Our target is a NIF system FeS cluster assembly NifU N-terminal domain-containing protein from a Planctomycetota bacterium, possibly just one domain of it: MSILDEHFRNPSNAGVLEDADLRVEVENPVCGDLLRLFIARDEEGLVRDARFQVYGCPAAIGVGSLLTEVVSGKSREEVRELDREKIEAMIGGLPDDKEHAIVLAVDALKQVDGNW

Our starting binder is a nanobody, numbered sequentially along its chain: QVQLVESGGGLVQPGGSLRLSCAASGFFFELYHMAWFRQAPGKEREGVSWLDHSGNRATYVDSVKDRFTISRHNANNTVYLQMNMLKPEDTAIYYCAAKDLRYKGPGEEAYIYWGQGTQVTVSS

Computed backbone of the complex, before any changes:
Amino acid sequence: MSILDEHFRNPSNAGVLEDADLRVEVENPVCGDLLRLFIARDEEGLVRDARFQVYGCPAAIGVGSLLTEVVSGKSREEVRELDREKIEAMIGGLPDDKEHAIVLAVDALKQVDGNW
Amino acid sequence: QVQLVESGGGLVQPGGSLRLSCAASGFFFELYHMAWFRQAPGKEREGVSWLDHSGNRATYVDSVKDRFTISRHNANNTVYLQMNMLKPEDTAIYYCAAKDLRYKGPGEEAYIYWGQGTQVTVSS
């Protein structure tokens, strides 16, 4: 069972974060998959909590769950270091049919950095 | 195969210092929270310090606060425990342990990988 399958079957952090101070939304315009991230930062600028919503395939849900766990506790600079190569390494490789979910994750992280 | 290997233990006088290291292999270290546990003779194993996967959030049991510092270096897959102002009651076998970043509770049962332990003895 892949890391993404584990996150899809038992997703972490699904839902809205009411006290989020940073909200982003990204969409794959071809398939319509949508990922929203909700982030709350602490007074030191670290990610205190993160939640996500996905309207899309299981892989997108799995990525949203993994991403919210990975960014928790990180500074802006550490979030910025999460590029595509890093995310793919964390997953342990990517089946061809799950590439769109990684693109959503990368786009979401770019929006997080851009709106920090 | 997954391994956690502790080192740096030994015999030290009260008030002394030791630095424990735990080298990890066989899993993606950055996806795991790390912790140190200890077991004194005749006692149950107890948590000592916890560090999240990012290395930015550390927690300590009250008896070691301000004396022990947990840290991690993700590039070399190592977690450390700097132990200062050591007391005889710190004498124990110290274990490094890892749990998946998704598990939130501090409970020992959530830790799936364990080292063999390193002995720390504090005596005159």
């Amino acid at each position: 069972m892949s890391i993404l399958d584990e996150h899809f079957r038992n997703p972490s952090n699904a839902g809205v974060l009411e006290d989020a101070d940073l909200r982003v939304e990204v969409e794959n315009p071809v398939c319509g998959d949508l990922l929203r991230l909700f982030i709350a930062r602490d007074e030191e600028g670290l990610v205190r909590d993160a939640r996500f919503q996905v309207y899309g395939c299981p892989a997108a849900i799995g990525v949203g769950s993994l991403l919210t766990e990975v960014v928790s506790g990180k500074s802006r600079e550490e979030v910025r270091e999460l590029d595509r190569e890093k995310i793919e390494a964390m997953i342990g490789g990517l089946p061809d049919d799950k590439e769109h979910a990684i693109v959503l994750a990368v786009d979401a992280l770019k929006q997080v950095d851009g709106n920090w | 195969q997954v391994q956690l290997v502790e080192s740096g233990g030994g015999l030290v006088q009260p008030g002394g210092s030791l630095r424990l290291s735990c080298a990890a292999s066989g899993f993606f270290f950055e996806l795991y929270h790390m912790a140190w546990f200890r077991q004194a003779p005749g006692k149950e194993r107890e948590g000592v310090s916890w560090l999240d996967h990012s290395g930015n959030r550390a927690t300590y049991v009250d008896s070691v606060k301000d004396r022990f510092t947990i840290s991690r270096h993700n590039a070399n897959n190592t977690v450390y425990l700097q132990m200062n102002m050591l007391k005889p009651e710190d004498t124990a076998i110290y274990y490094c342990a890892a749990k998946d970043l998704r598990y939130k509770g501090p409970g020992e049962e959530a830790y799936i990988y364990w080292g063999q332990g390193t002995q720390v003895t504090v005596s005159s």

On the target, the site takes in helical residues such as Glu6, Glu69, Glu78, Ala89 and Met90, strand residues Leu46 and Val47, and the loops around Ser12 and Gly73. The nanobody's CDR1 covers Ala89 and Met90, CDR2 meets the strand and the Gly73 loop, and CDR3 reaches Glu69 and the residues near the target's N-terminus. All the structures here are computed, and every verdict on binding comes from a prediction rather than a measurement.

The starting design is the current lead, and each mutant is built on and compared with whichever design holds that place. Mutations are always in the nanobody, and the residues they touch belong to the target.

We begin with Phe28Tyr in CDR1 together with Asn56Gly in CDR2. Phe28 rests against Ala89 and Met90, while Asn56 lies against Leu46 and hydrogen-bonds to Glu78 and the Gly73 backbone. Predicted affinity is far lower, and the mutant has no reliable pose. Glycine gives up the whole asparagine side chain, but with both mutations present we cannot assign the blame.

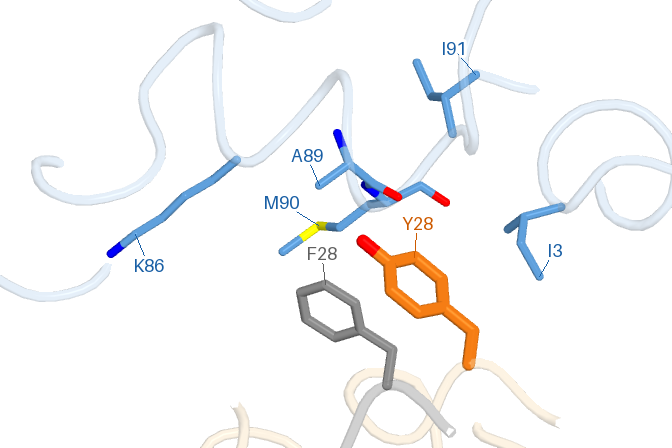
Phe28Tyr near target Lys86, Ala89 and Met90, with the old side chain gray, the new one orange and target residues blue. The close-ups each come from a single predicted structure, whose polar contacts are dashed; some don't hold up in repeat predictions, and the text doesn't count them.

Next is Arg57Lys in CDR2, where the arginine donates a hydrogen bond to the backbone of Val47. This is predicted to weaken binding greatly, and the model cannot place the nanobody with confidence. Lysine keeps the charge, so the reach and shape of the guanidinium group may be what counts.

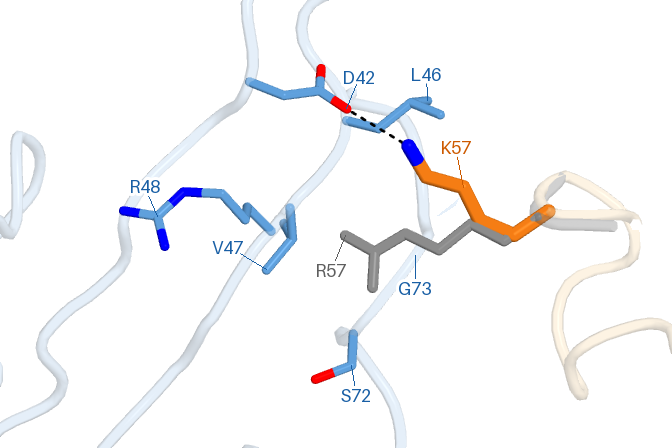
Arg57Lys beside target Val47 and Arg48.

Now we pair Ser54Gly in CDR2 with Leu101Arg in CDR3. The serine hydrogen-bonds to the Gly73 backbone, and the leucine leans on Glu69. The pair is predicted to be very damaging, with no dependable complex. Although arginine might seem a natural partner for Glu69, losing either the hydroxyl or the leucine's fit could outweigh that attraction.

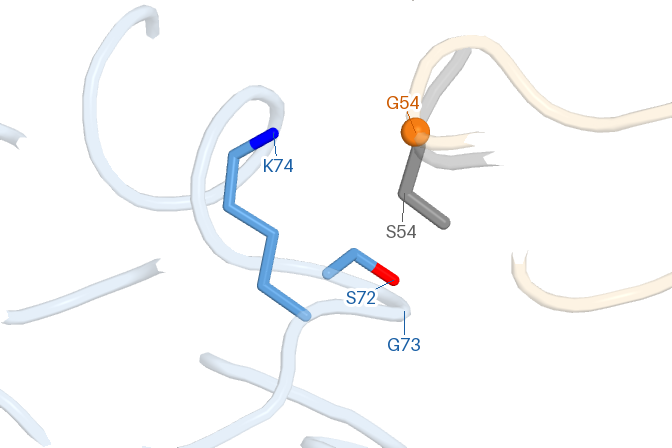
Ser54Gly, overlaid on the earlier pose, by target Ser72, Gly73 and Lys74.

Asn56Met changes only the residue that links Leu46, Gly73 and Glu78. It is expected to reduce affinity sharply, and the binding geometry becomes uncertain. Methionine could suit Leu46, but it has no side-chain hydrogen-bond donor, which this spot probably needs.

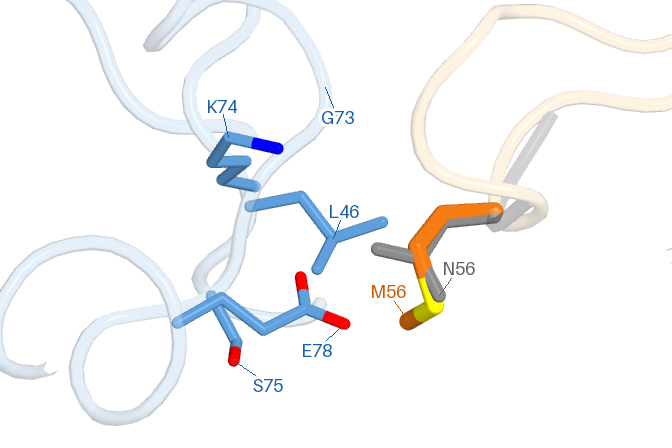
Asn56Met, overlaid on the earlier pose, among target Leu46, Gly73 and Glu78.

His53Glu and Arg57Gln both fall in CDR2. His53 sits against Val70 and hydrogen-bonds to the backbone of Glu69 and Ser72, while Arg57 holds the Val47 backbone. Together they are predicted to weaken binding severely. No convincing pose emerges. A carboxylate is a poor partner for backbone carbonyls, and glutamine is shorter than arginine, so either could be responsible.

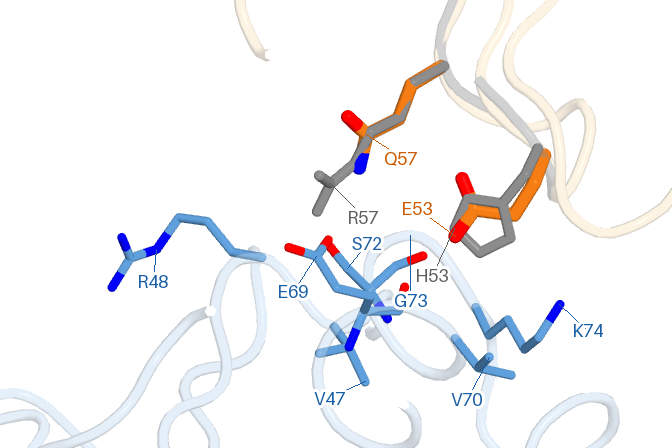
His53Glu and Arg57Gln, overlaid on the earlier pose, with target Val47, Glu69, Val70 and Ser72.

Back in CDR1, Phe28Leu replaces the ring that covers Ala89 and Met90. Predicted affinity is much lower, and the placement is unreliable. Leucine is still hydrophobic, so perhaps this patch is better covered by a broad, flat ring.

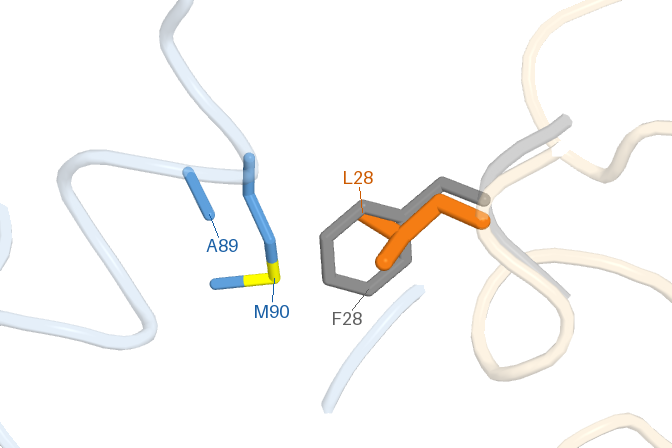
Phe28Leu next to target Ala89 and Met90.

In CDR3 we try Arg102Tyr. This arginine hydrogen-bonds to Ser12 and the backbone of Glu6 and Asn10, and lies against His7 and Glu69. The mutation is predicted to be highly damaging and leaves no pose we can trust. A neutral, rigid ring probably cannot reproduce that spread of hydrogen bonds.

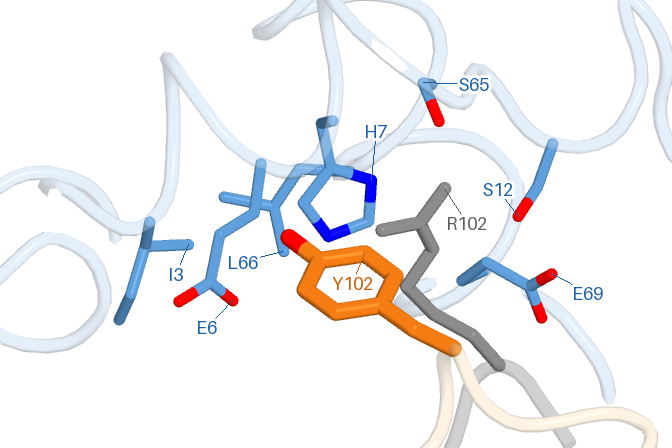
Arg102Tyr, overlaid on the earlier pose, among target Glu6, His7, Ser12 and Glu69.

Arg57Leu puts a hydrocarbon in place of the residue bonded to the Val47 backbone. We see a large drop in predicted affinity, and the model settles on no clear arrangement. Leucine's side chain cannot donate a hydrogen bond, and taken with the lysine result, this suggests a preference for arginine itself.

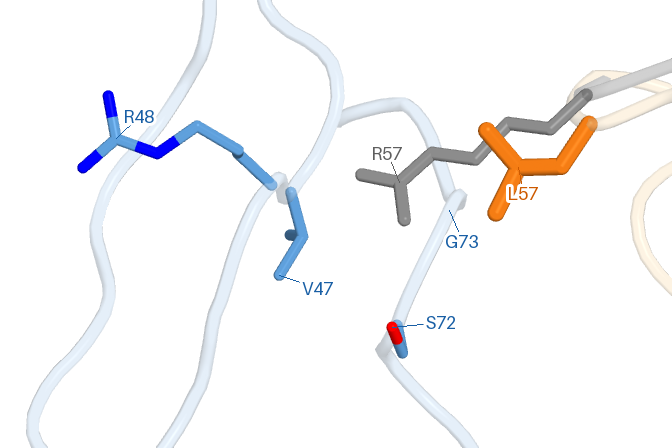
Arg57Leu near target Val47 and Arg48.

With Asn56His, a polar ring replaces the amide that meets Leu46, Gly73 and Glu78. It is expected to reduce affinity, though less drastically than methionine, and the pose is again in doubt. Histidine can donate a hydrogen bond, but its bulk may fit these partners less well.

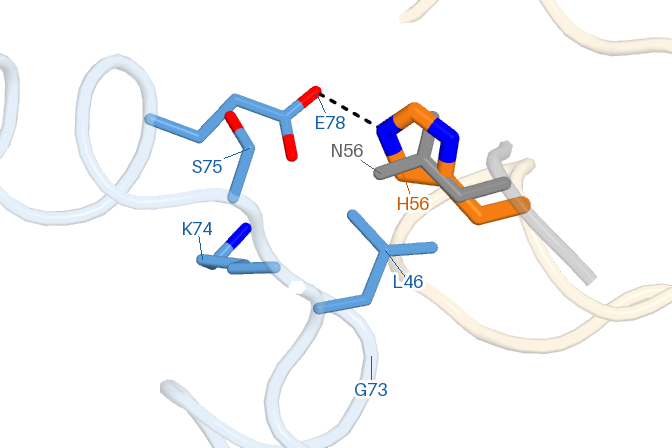
Asn56His among target Leu46, Gly73 and Glu78.

Arg102Ser shortens the side chain that spans Glu6, His7, Asn10, Ser12 and Glu69. Binding is predicted to weaken greatly, with no credible complex to inspect. Neither a large neutral residue nor a small one stands in for arginine, so length, charge and hydrogen bonding may be needed together.

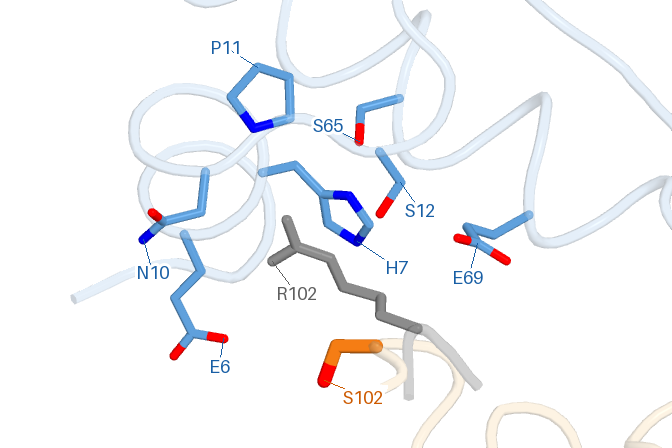
Arg102Ser, overlaid on the earlier pose, facing target Glu6, Asn10, Ser12 and Glu69.

We turn to Asp100Arg and Ile112Glu in CDR3, where neither original residue has a steady contact with the target. The pair is predicted to be strongly advantageous, and this mutant becomes the current lead. Arg100 forms a salt bridge with Glu6, while Glu112 makes no lasting contact. Elsewhere, Arg102 gains a salt bridge to Glu69, as Lys104 loses its own and His53 lets go of the Glu69 backbone. Reversing a negative charge near an acidic surface is a plausible explanation, though we cannot separate the two mutations here.

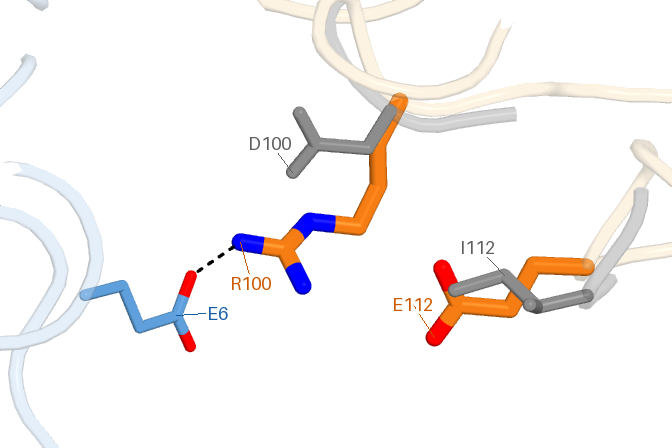
Asp100Arg and Ile112Glu, shown with target Glu6.

On this new background, Ser54Ile alters the residue bonded to the Gly73 backbone. Predicted affinity is far lower, and the nanobody has no well-defined placement. A branched side chain without a hydroxyl would likely both crowd the target's loop and forfeit the hydrogen bond.

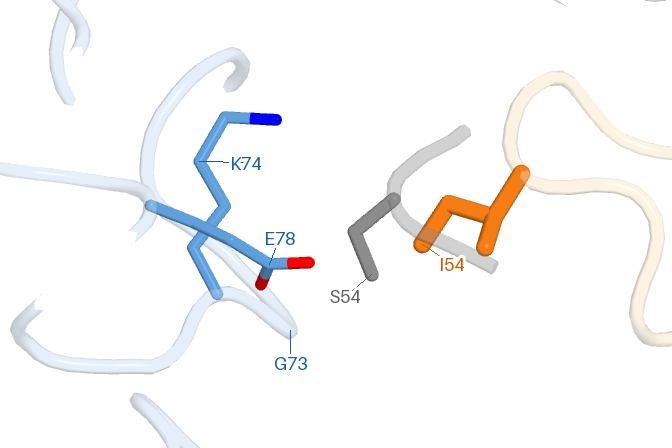
Ser54Ile close to target Gly73, Lys74 and Glu78.

Ser54Ala comes with Arg100Ile, changing the partners of Gly73 and Glu6 at once. This is expected to reduce affinity steeply, and there is no reliable pose. Both replacements are nonpolar, so the loss may reflect the missing hydroxyl, the missing charge or both.

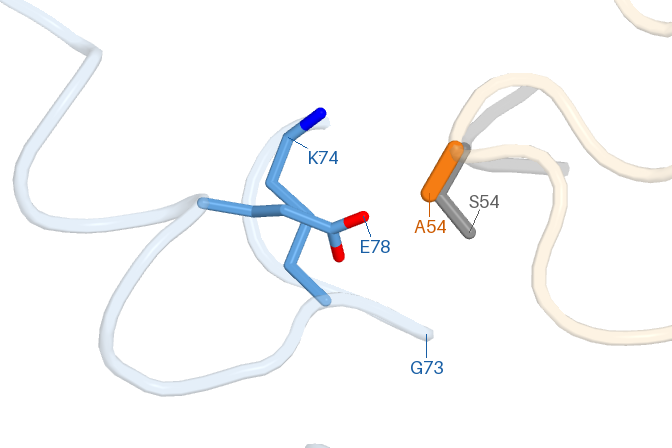
Ser54Ala by target Gly73, Lys74 and Glu78.

Then come Ser54His and Arg102Ile. The serine holds Gly73, and the arginine carries its hydrogen-bond network plus the Glu69 salt bridge. The combination is predicted to be severely damaging, leaving the complex poorly defined. Other replacements at each position have already fared badly alone, so both may contribute.

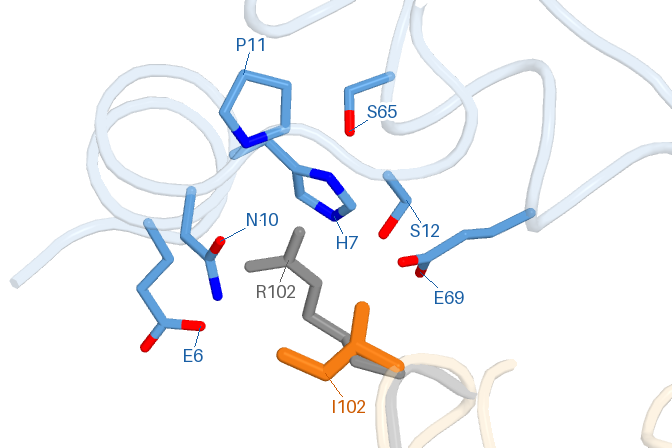
Arg102Ile, overlaid on the earlier pose, among target Glu6, Asn10, Ser12 and Glu69.

Phe28Asp with Asn56His changes the ring over Ala89 and Met90, and the amide at Leu46, Gly73 and Glu78. Predicted affinity is lower, but this time we have a pose to read. Asp28 only grazes Ala89 and Met90. His56 lies against Leu46 and Glu78 and keeps the Glu78 hydrogen bond, but the bond to Gly73 is gone. Poorer hydrophobic cover and the missing backbone bond could each play a part.

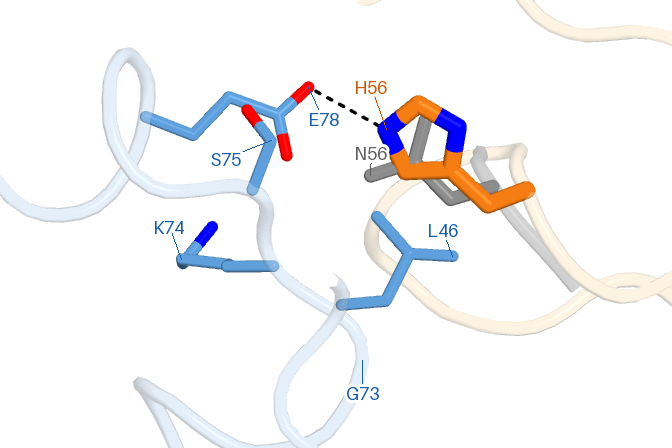
Asn56His with target Leu46, Gly73 and Glu78.

Now Phe28Tyr is tried alone, adding a hydroxyl to the ring on Ala89 and Met90. It is expected to enhance affinity, and it joins Arg100 and Glu112 in the current lead. Tyr28 keeps the same packing, while the nanobody's Glu30 loses its salt bridge to Lys86, so the contacts do not explain the gain. The result casts suspicion on Asn56Gly in our first mutant, although the background has changed since then.

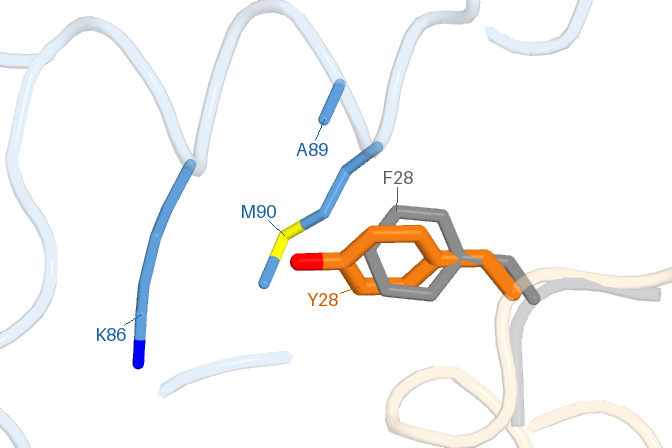
Phe28Tyr alongside target Lys86, Ala89 and Met90.

Arg100Ile, by itself, replaces the salt-bridge partner of Glu6. The mutation is predicted to weaken binding greatly. Ile100 has no steady contact with the target. Because Glu112 is still present, this isolates the value of Arg100 and supports the idea that a positive charge near Glu6 drives much of the earlier gain.

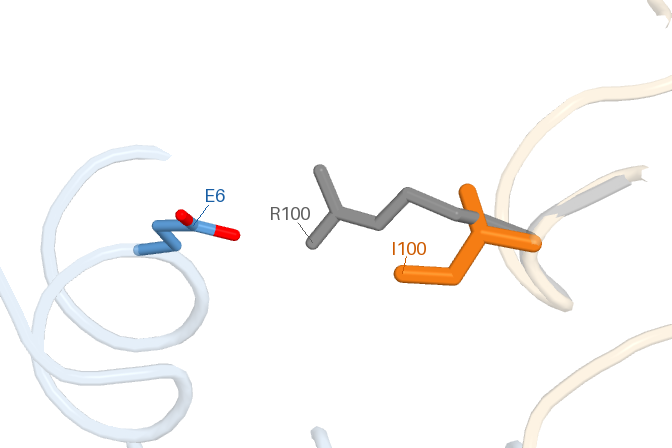
Arg100Ile near target Glu6.

In CDR1, Leu31Pro changes a residue that rests on Met90. Predicted affinity is much lower. Yet Pro31 still touches Met90, Glu30 regains Lys86, and Ser54 now lies against Lys74, while Arg102 loses a hydrogen bond to His7 that it makes in the current lead. These shifts hardly account for so large a loss. Proline may distort the loop or fill the space less well.

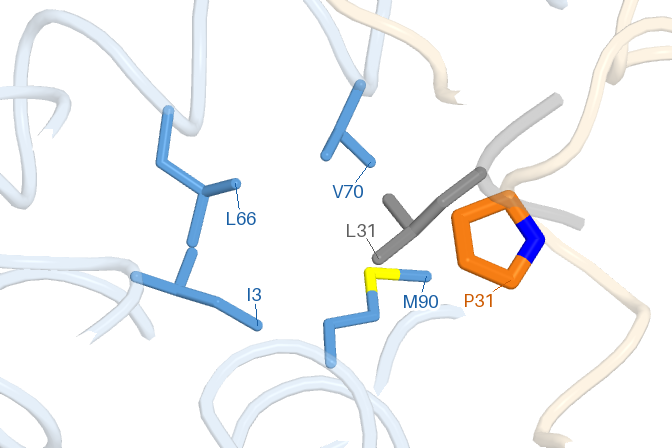
Leu31Pro among target Ile3, Leu66, Val70 and Met90.

Gly105Asp adds a side chain at a CDR3 position with no steady target contact. This is predicted to strengthen binding, so the mutant becomes the current lead. Asp105 makes no lasting contact either, and Arg102 stops packing against His7. The contacts offer no explanation, though replacing a flexible glycine might steady the loop.

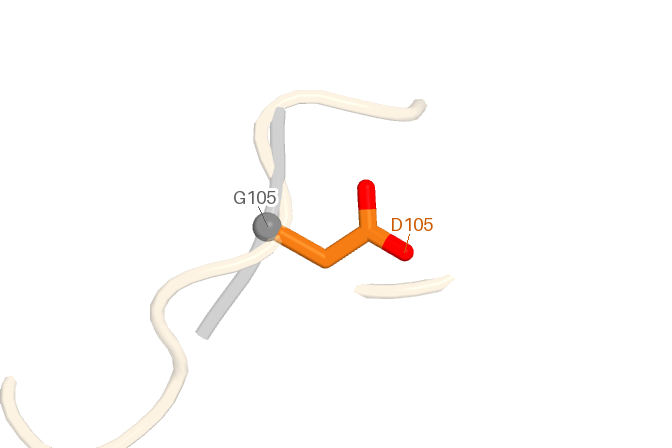
Gly105Asp, with no target residue close enough to be drawn.

That leaves our best design, which carries Phe28Tyr, Asp100Arg, Gly105Asp and Ile112Glu. Its modelled interface is confident, and its predicted affinity is far higher than at the start. Here is its sequence: QVQLVESGGGLVQPGGSLRLSCAASGFYFELYHMAWFRQAPGKEREGVSWLDHSGNRATYVDSVKDRFTISRHNANNTVYLQMNMLKPEDTAIYYCAAKRLRYKDPGEEAYEYWGQGTQVTVSS

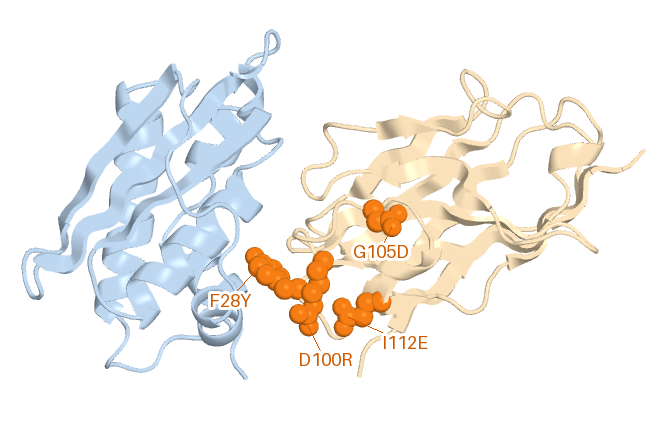
The whole final complex, with the target pale blue, the binder pale orange and the side chains that differ from the start as orange spheres.

So what does this target want? In CDR3, the predictions favor arginine at 100 to pair with Glu6, and arginine at 102 to bridge to Glu69 and hydrogen-bond with His7, Ser12 and the Asn10 backbone. Between them, Leu101 lies against Glu69 and Val70. Asp105 is favored for reasons the contacts do not show, and Glu112 is never tested alone.

In CDR1, they favor an aromatic ring at 28, preferably tyrosine, over Ala89 and Met90, with Leu31 also on Met90. Glu30 pairs with Lys86 in the final model, but that salt bridge comes and goes without tracking predicted affinity.

In CDR2, they favor compact polar side chains, with Ser54 and Asn56 bonding to the Gly73 backbone and Asn56 also reaching Glu78. His53 bonds to the backbone of Val70 and Ser72, though it, like Leu101, is changed only alongside another mutation. Arg57 is worth keeping on the evidence of the early mutants, even though it is not among the final model's contacts.

The predictions argue against neutral residues at 100 or 102, bulky or nonpolar ones at 54 and 56, proline at 31 and losing the ring at 28. Even a conservative swap, such as lysine for Arg57, can carry a large predicted cost on this surface.